# Mutating a minibinder against a Nocardiaceae carrier domain-containing protein

Target sequence: MSNDRGVIAETITSILSQRPTGAALLMPGAKLSAELGFSSLEFAELSAQLEDVFGHDPYSAGQFPDTVDGIAEYYEQVSAPGASR

Starting binder: SSFSEEELEVLAELPGGGIEELEKKYKEFMAELKRLYSIYRSLKESGVSEEEVERIKEEIIEHRREHRAVKRVYVRLAKQQ

Co-folded model of the target and the binder:
């Protein structure tokens, strides 16, 4: 998946757009919990949508990345050639 | 569209007030998953019994299965509201 960050950012933006405000601006490096205030439901939706796209997601693997880059790093680790199990 | 067998089991056991209980269950499953992965990582690093590592892996797999079902029911029902 060579465009992982783009897909991750689109997914997060889609979730933000469902908020009553309708504003869906995702600043580079924004922290989902600490800055954007993702609810439990929003994290559950993110987890489910990432699983649909990639076949797995970091939250179901016991990891809790809080940024687009952190999520992308999870996928980079599991897909890199020669990466340690 | 349709619910999986695991998701139907979640629905069948759901109390009448639904969404708040699902949120609580989701949070509990997330907390437990964090604990299980922490234990798994510690056992792997210490080089303790391979048998115990496998037992923890099996527990994680079962917990992820249940968690996935609760997660998906929670999201789908919450979005219907």
């Amino acid at each position: 998946m060579s465009n992982d960050r783009g897909v991750i950012a689109e997914t997060i933006t889609s979730i933000l757009s469902q908020r009553p405000t309708g504003a869906a601006l995702l600043m580079p490096g924004a922290k989902l919990s600490a800055e954007l205030g993702f609810s439990s439901l929003e994290f559950a939706e993110l987890s489910a949508q990432l699983e649909d796209v990639f076949g797995h997601d970091p939250y179901s693997a016991g990891q809790f990345p809080d940024t687009v880059d952190g999520i992308a790093e999870y996928y980079e680790q599991v897909s890199a050639p020669g990466a340690s199990r | 569209s349709s619910f999986s067998e695991e998701e139907l089991e979640v629905l069948a056991e759901l109390p009448g007030g639904g969404i708040e209980e699902l949120e609580k269950k989701y949070k509990e499953f997330m907390a437990e998953l964090k604990r299980l992965y922490s234990i798994y990582r510690s056992l792997k690093e210490s080089g303790v019994s391979e048998e115990e590592v496998e037992r923890i892996k099996e527990e994680i797999i079962e917990h992820r299965r249940e968690h996935r079902a609760v997660k998906r029911v929670y999201v789908r029902l919450a979005k219907q509201q």

Every structure and effect reported here comes from computational prediction, not measurement.

## Step 1: p.Lys34Met, p.Arg68Thr, p.Lys79Ser

Problem: Do these binder mutations sacrifice predicted binding strength?

Solution: Yes, heavily, and no reliable complex emerges. In the starting binder, Lys34 (helix 2) rests on target Phe64, while Arg68 and Lys79 (helix 3) form salt bridges with target Glu51 and Glu45. Threonine and serine cannot supply those charges, a plausible cost. The starting binder remains the working design.

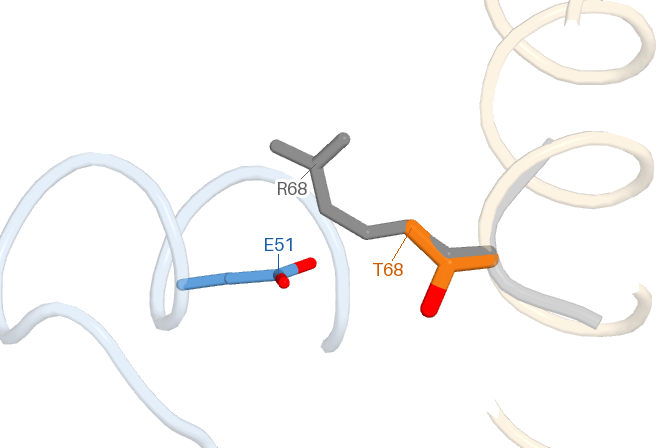
Binder p.Arg68Thr beside target Glu51, with the old side chain gray, the new one orange and target residues blue. These views use one predicted model apiece and draw its polar contacts as dashes; only those that persist from model to model count as bonds in the text.

## Step 2: p.Tyr26Phe, p.Lys34Leu

Problem: Relative to the working design, is this variant predicted to bind more tightly or loosely?

Solution: More tightly, and both mutations are kept. On binder helix 2, Phe26 retains the tyrosine's contact with target Ala44 and adds Ser40. Leu34 meets target Gly62 and Gln63, where lysine met Phe64. Less polar side chains may be easier to bury here, though neither mutation is tested alone.

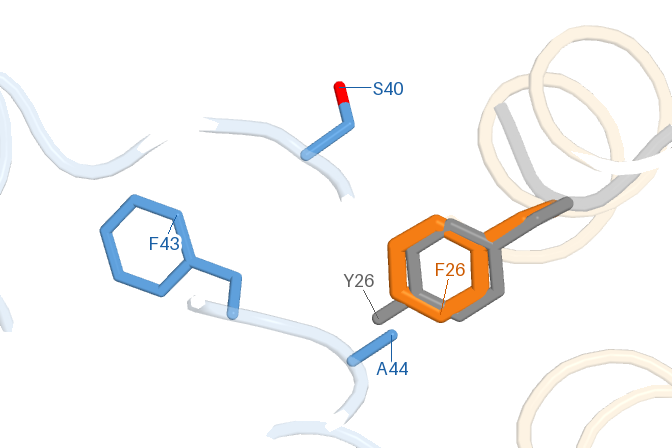
Binder p.Tyr26Phe near target Ser40, Phe43 and Ala44.

## Step 3: p.Phe26Leu, p.Arg68Lys, p.Lys71Arg

Problem: Do these mutations improve predicted binding?

Solution: No, they make it far worse, leaving no trustworthy pose. Binder Lys71, on helix 3, normally bridges target Glu51 and Asp57 and hydrogen bonds to Ser47 and Ser60. Charge is conserved throughout, so shape may matter, including the lost ring at binder position 26.

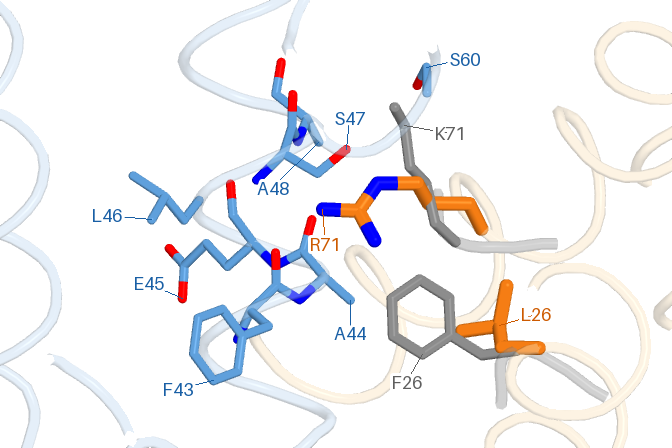
Binder p.Lys71Arg and p.Phe26Leu, overlaid on the earlier pose, near target Ala44, Ser47 and Ser60.

## Step 4: p.Tyr37Asn, p.His67Tyr

Problem: How would this pair change the modelled interaction?

Solution: It would strengthen it, and both mutations carry forward. On binder helix 3, His67 hydrogen bonds to target Ser60; the longer Tyr67 bonds to Ser47 instead and lies against Tyr59 and Ser60. Binder Asn37 keeps target Gly62 but loses Ala61. The new ring's reach may explain the gain, though the two effects are inseparable.

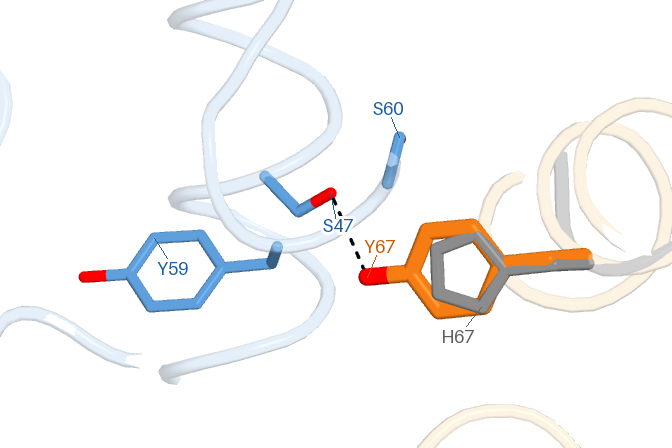
Binder p.His67Tyr near target Ser47, Tyr59 and Ser60.

## Step 5: p.Phe26Trp, p.Arg68Gln, p.Arg72Leu

Problem: Can this variant out-bind the working design in the prediction?

Solution: No, it falls far short. Binder Gln68 reduces a salt bridge with target Glu51 to a hydrogen bond. Binder Leu72 gives up bridges to target Glu51 and Asp52 and only grazes Ala48, while binder Trp26 loses target Ser40. Leaving the acidic patch short of positive partners probably contributes.

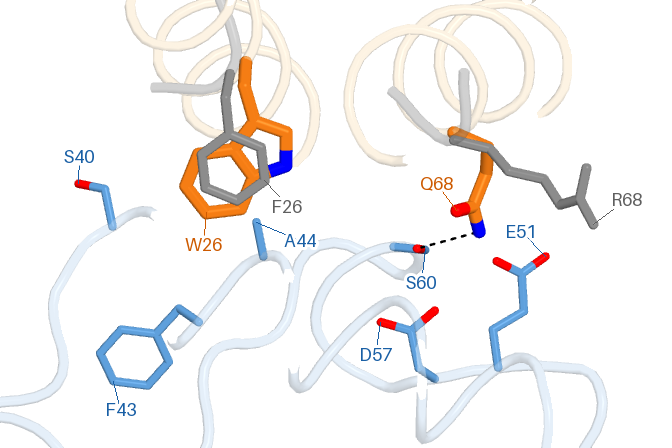
Binder p.Phe26Trp and p.Arg68Gln near target Ser40, Ala44 and Glu51.

## Step 6: p.Lys27Tyr, p.Lys71His

Problem: Does this pair sacrifice computed binding strength?

Solution: Yes, severely, with no dependable placement. Binder Lys27 normally touches target Ser40, and binder Lys71 extends across target Ser47 and Ala48. Histidine's short, rigid side chain may fit that space poorly.

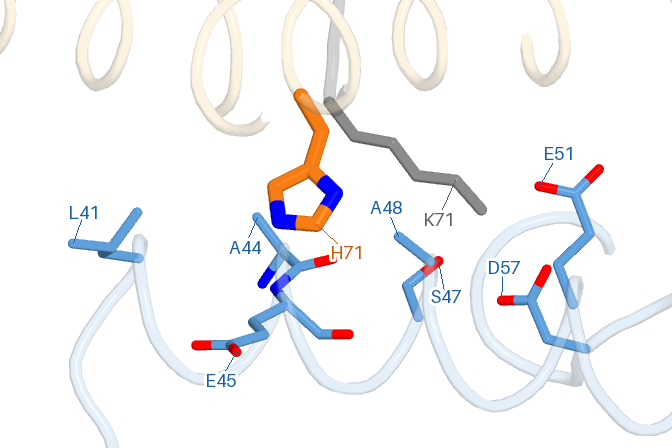
Binder p.Lys71His, overlaid on the earlier pose, near target Ser47, Glu51 and Asp57.

## Step 7: p.Lys44Gln, p.Lys71Asn

Problem: Is this variant a tighter or looser predicted binder than the working design?

Solution: Looser. Binder position 44 only brushes target Ser84 either way. Binder Asn71 hydrogen bonds to target Ser47 and the Ala44 backbone, but loses Ala48, Ser60 and both salt bridges. Asparagine seems too short to cover lysine's ground.

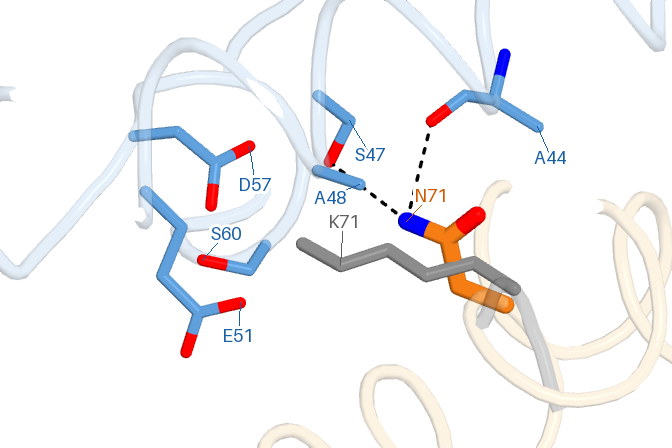
Binder p.Lys71Asn near target Ala44, Ser47, Glu51 and Asp57.

## Step 8: p.Leu33Tyr, p.Tyr74Ala

Problem: Do these mutations improve modelled binding?

Solution: No, it becomes much worse, and the docking is uncertain. Binder Tyr74 covers target Ser40, Leu41 and Ala44, a surface alanine is too small to span. Tyrosine might also crowd target Ser60, where binder Leu33 sits.

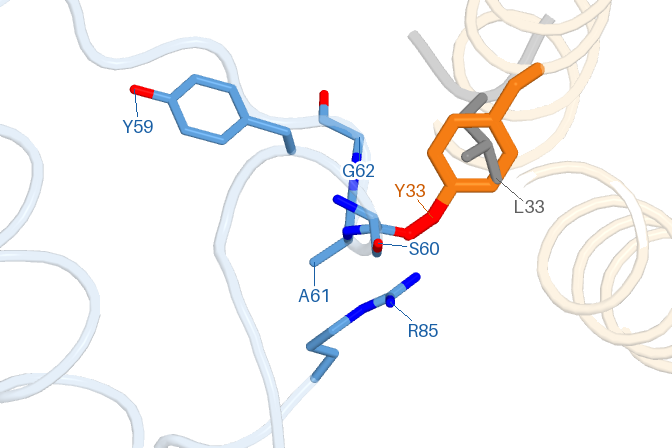
Binder p.Leu33Tyr near target Tyr59, Ser60 and Ala61.

## Step 9: p.Leu33Ile, p.Lys71Arg

Problem: How would these conservative mutations change the predicted interaction?

Solution: They would weaken it greatly. Binder Ile33 only skims target Ser60 and its neighbors. Binder Arg71 keeps both salt bridges but loses the bond to target Ser60, and binder Arg72 lets go of target Ala48 and Asp52. Altered branching or arginine's broader tip may disturb the fit.

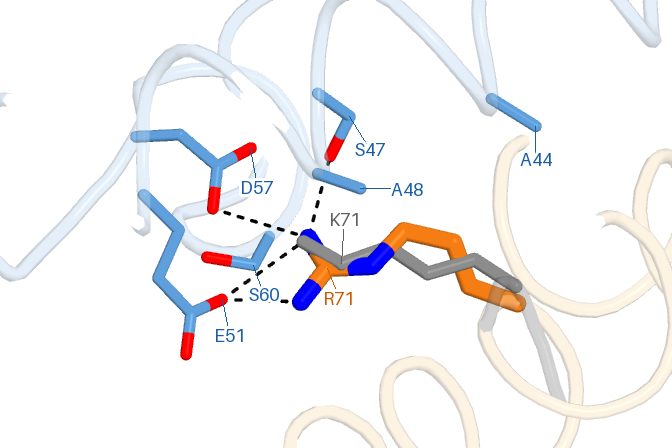
Binder p.Lys71Arg near target Ser47, Glu51, Asp57 and Ser60.

## Step 10: p.Arg64Lys, p.Tyr67Trp, p.Val75Pro

Problem: Is this variant expected to out-bind the working design?

Solution: No, it trails badly. Binder Lys64 loses arginine's hydrogen bond to the target Ser60 backbone, and binder Trp67 bonds to target Ser60 instead of Ser47. Binder Pro75 still touches target Ala44 and Glu45, but proline lacks a backbone NH and may destabilize helix 3.

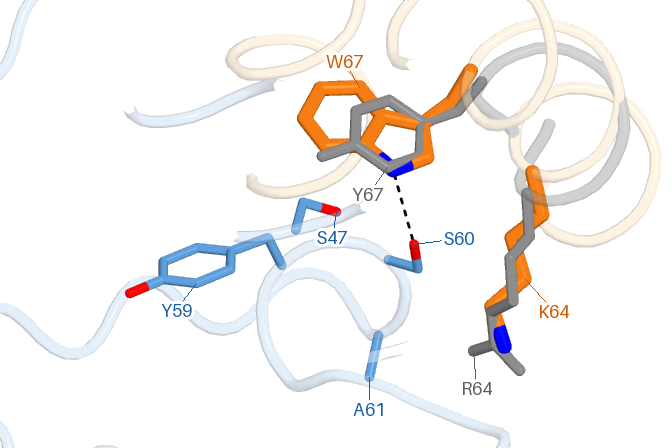
Binder p.Tyr67Trp and p.Arg64Lys near target Ser47, Tyr59 and Ser60.

## Step 11: p.Lys71Tyr, p.Tyr74Phe

Problem: Does this pair sacrifice predicted binding strength?

Solution: Yes, greatly, and no convincing complex forms. Binder Phe74 lacks the hydroxyl that bonds to the target Leu41 backbone. Binder Tyr71 puts a bulky ring where a slender chain crosses target Ser47 and Ala48, possibly crowding them.

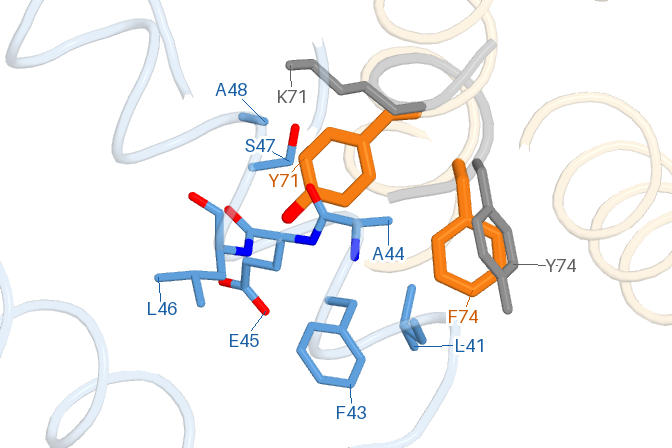
Binder p.Lys71Tyr and p.Tyr74Phe, overlaid on the earlier pose, near target Leu41, Ala44 and Ser47.

## Step 12: p.Glu23Leu, p.Tyr40Leu, p.Lys71His

Problem: Does this variant bind more tightly or loosely in the model?

Solution: Far more loosely, without a reliable pose. Binder Glu23 normally contacts target Ser40, while binder Tyr40 scarcely reaches target Ser84. Binder His71 is shared with step 6, making it a suspect, though it never appears alone.

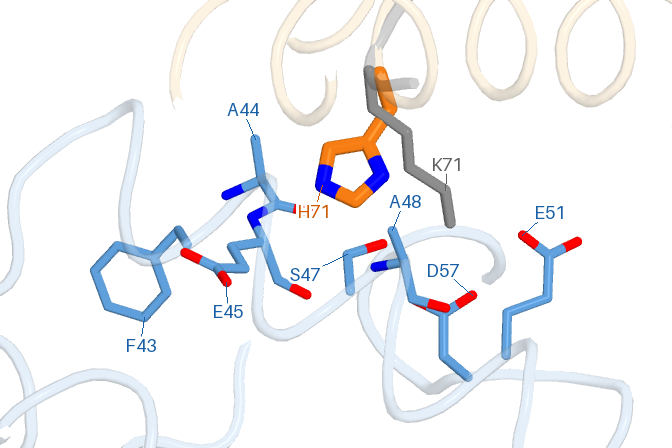
Binder p.Lys71His, overlaid on the earlier pose, near target Ala44, Ser47 and Glu51.

## Step 13: p.Lys71Gln, p.Lys79Asn

Problem: Do these mutations improve predicted binding?

Solution: No, it drops sharply. Binder Gln71 hydrogen bonds to target Ser47 and the Ala44 backbone but forms no salt bridges, and binder Asn79 loses lysine's bridge to target Glu45. Binder Arg68 picks up target Asp57 and Ser60, apparently too little compensation.

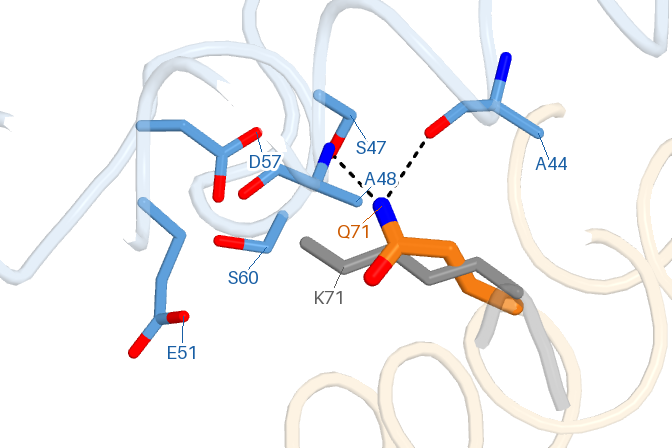
Binder p.Lys71Gln near target Ala44, Ser47, Glu51 and Asp57.

## Step 14: p.Arg72Lys, p.Ala78Ile

Problem: How would this pair change the computed interaction?

Solution: It would weaken it severely, leaving the arrangement unresolved. Binder Arg72 engages target Glu51, Asp52 and the Ala48 backbone, which lysine's single amino group may struggle to match. Isoleucine could also be too large where binder Ala78 meets target Leu41.

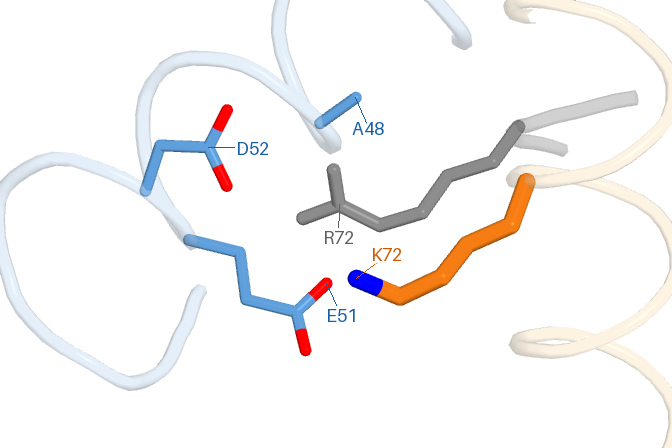
Binder p.Arg72Lys near target Ala48, Glu51 and Asp52.

## Step 15: p.Tyr40Asp, p.Tyr74Glu

Problem: Can this variant beat the working design's predicted affinity?

Solution: No, it falls far below, with no credible pose. Binder position 40 is peripheral, but binder Glu74 replaces the ring over target Leu41 and Ala44 with a charge. Burial would probably be costly, and the acidic target may repel both new carboxylates.

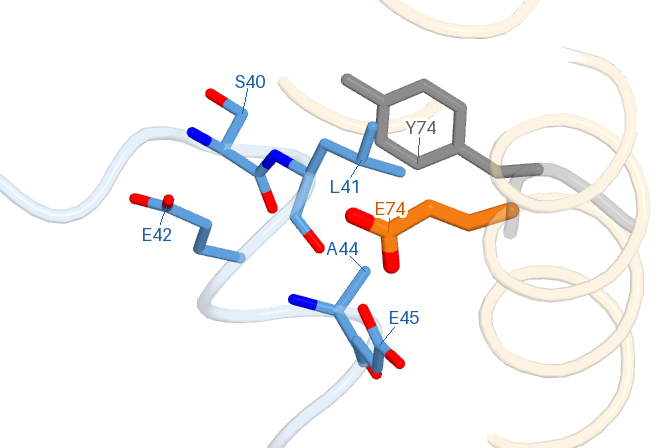
Binder p.Tyr74Glu, overlaid on the earlier pose, near target Leu41, Glu42 and Glu45.

## Step 16: p.Arg64Lys, p.Tyr67His, p.Lys71Phe

Problem: Do these mutations sacrifice modelled binding strength?

Solution: Yes, drastically, and the binder cannot be placed with confidence. All three alter binder residues that hydrogen bond to target Ser47 or Ser60. Another ring at binder position 71 may be to blame, as may undoing step 4's tyrosine.

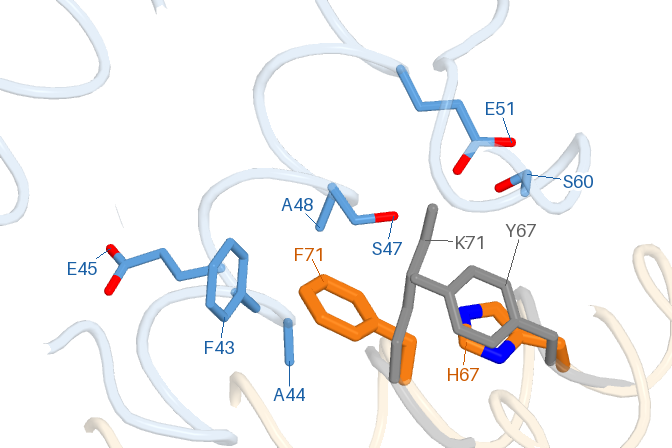
Binder p.Lys71Phe and p.Tyr67His, overlaid on the earlier pose, near target Ser47, Glu51 and Ser60.

## Step 17: p.Lys27Leu, p.Lys57Arg, p.Val75Ile

Problem: Is this variant a tighter or looser predicted binder than the working design?

Solution: Tighter, and all three mutations are adopted. Binder Leu27 still touches target Ser40, to which binder Glu23 now hydrogen bonds. Binder Ile75 keeps valine's contacts with target Ala44 and Glu45, and binder Arg57 newly grazes target Ser84 and Arg85. Binder Lys71 gains target Ala44 but loses two hydrogen bonds. Fuller nonpolar packing may help, but the contacts offer no clear explanation.

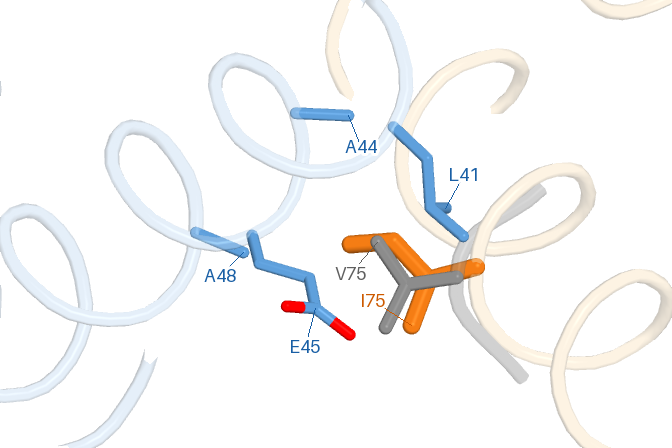
Binder p.Val75Ile near target Leu41, Ala44, Glu45 and Ala48.

## Step 18: p.Lys71Met, p.Tyr74Phe, p.Gln80Ala

Problem: Do these mutations improve predicted binding?

Solution: No, they are roughly neutral, and the working design stands. Binder Met71 loses the salt bridges and hydrogen bond but keeps packing against target Ala44, Ser47 and Ala48. Binder Phe74 likewise keeps its packing without the hydroxyl, and binder position 80 has no lasting contact. Binder Arg68 gains target Ser60. Shape may therefore matter more than polar bonds at 71 and 74, which casts suspicion on Tyr71 in step 11.

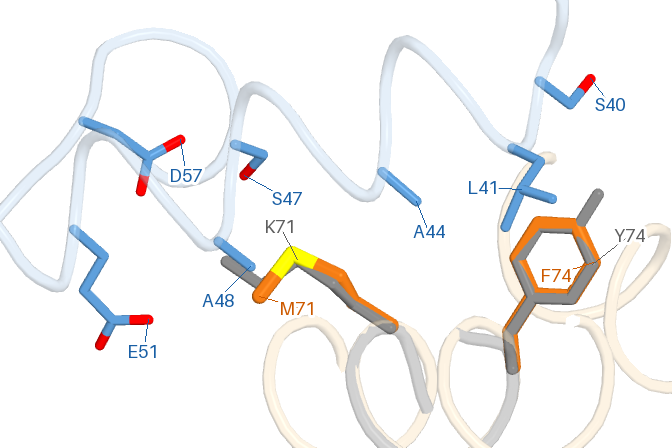
Binder p.Lys71Met and p.Tyr74Phe near target Leu41, Ala44, Ser47 and Glu51.

## The final design

The best design is the step 17 variant, combining the mutations from steps 2, 4 and 17. It has a confidently modelled interface and is predicted to bind far better than the starting binder.

Final binder: SSFSEEELEVLAELPGGGIEELEKKFLEFMAELLRLNSIYRSLKESGVSEEEVERIREEIIEHRREYRAVKRVYIRLAKQQ

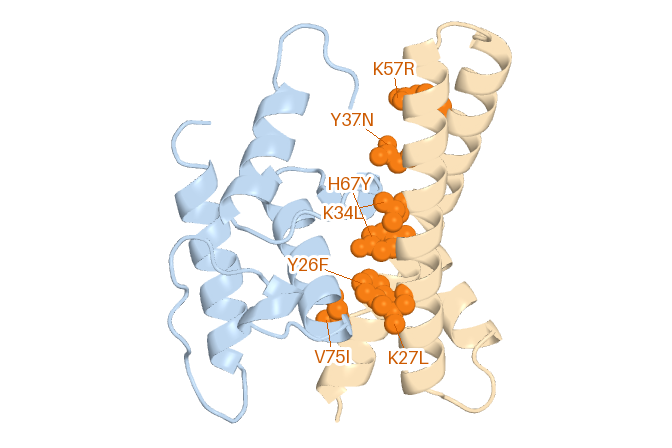
The final complex, with the target pale blue, the binder pale orange and side chains changed from the start as orange spheres.

## What this target wants

Because mutations arrive in groups, these preferences are inferences. Over target Ser40, Leu41 and Ala44, the predictions favor largely nonpolar binder side chains: Phe26, Leu27, Ile75, a small Ala78, and tyrosine or phenylalanine at 74. Around target Tyr59 to Phe64, they favor binder Met30, Leu33, Leu34, Asn37, Arg64 and Tyr67, whose hydroxyl reaches target Ser47.

Target Glu51 and Asp52 appear best served by binder Arg68 and Arg72, and target Glu45 by binder Lys79. Binder position 71 seems to need a long, slender chain over target Ser47 and Ala48: lysine, which also reaches Glu51 and Asp57, or methionine.

The predictions discourage rings, amides or arginine at binder position 71, alanine or glutamate at 74, proline within helix 3, and stripping positive charge from 68, 72 and 79.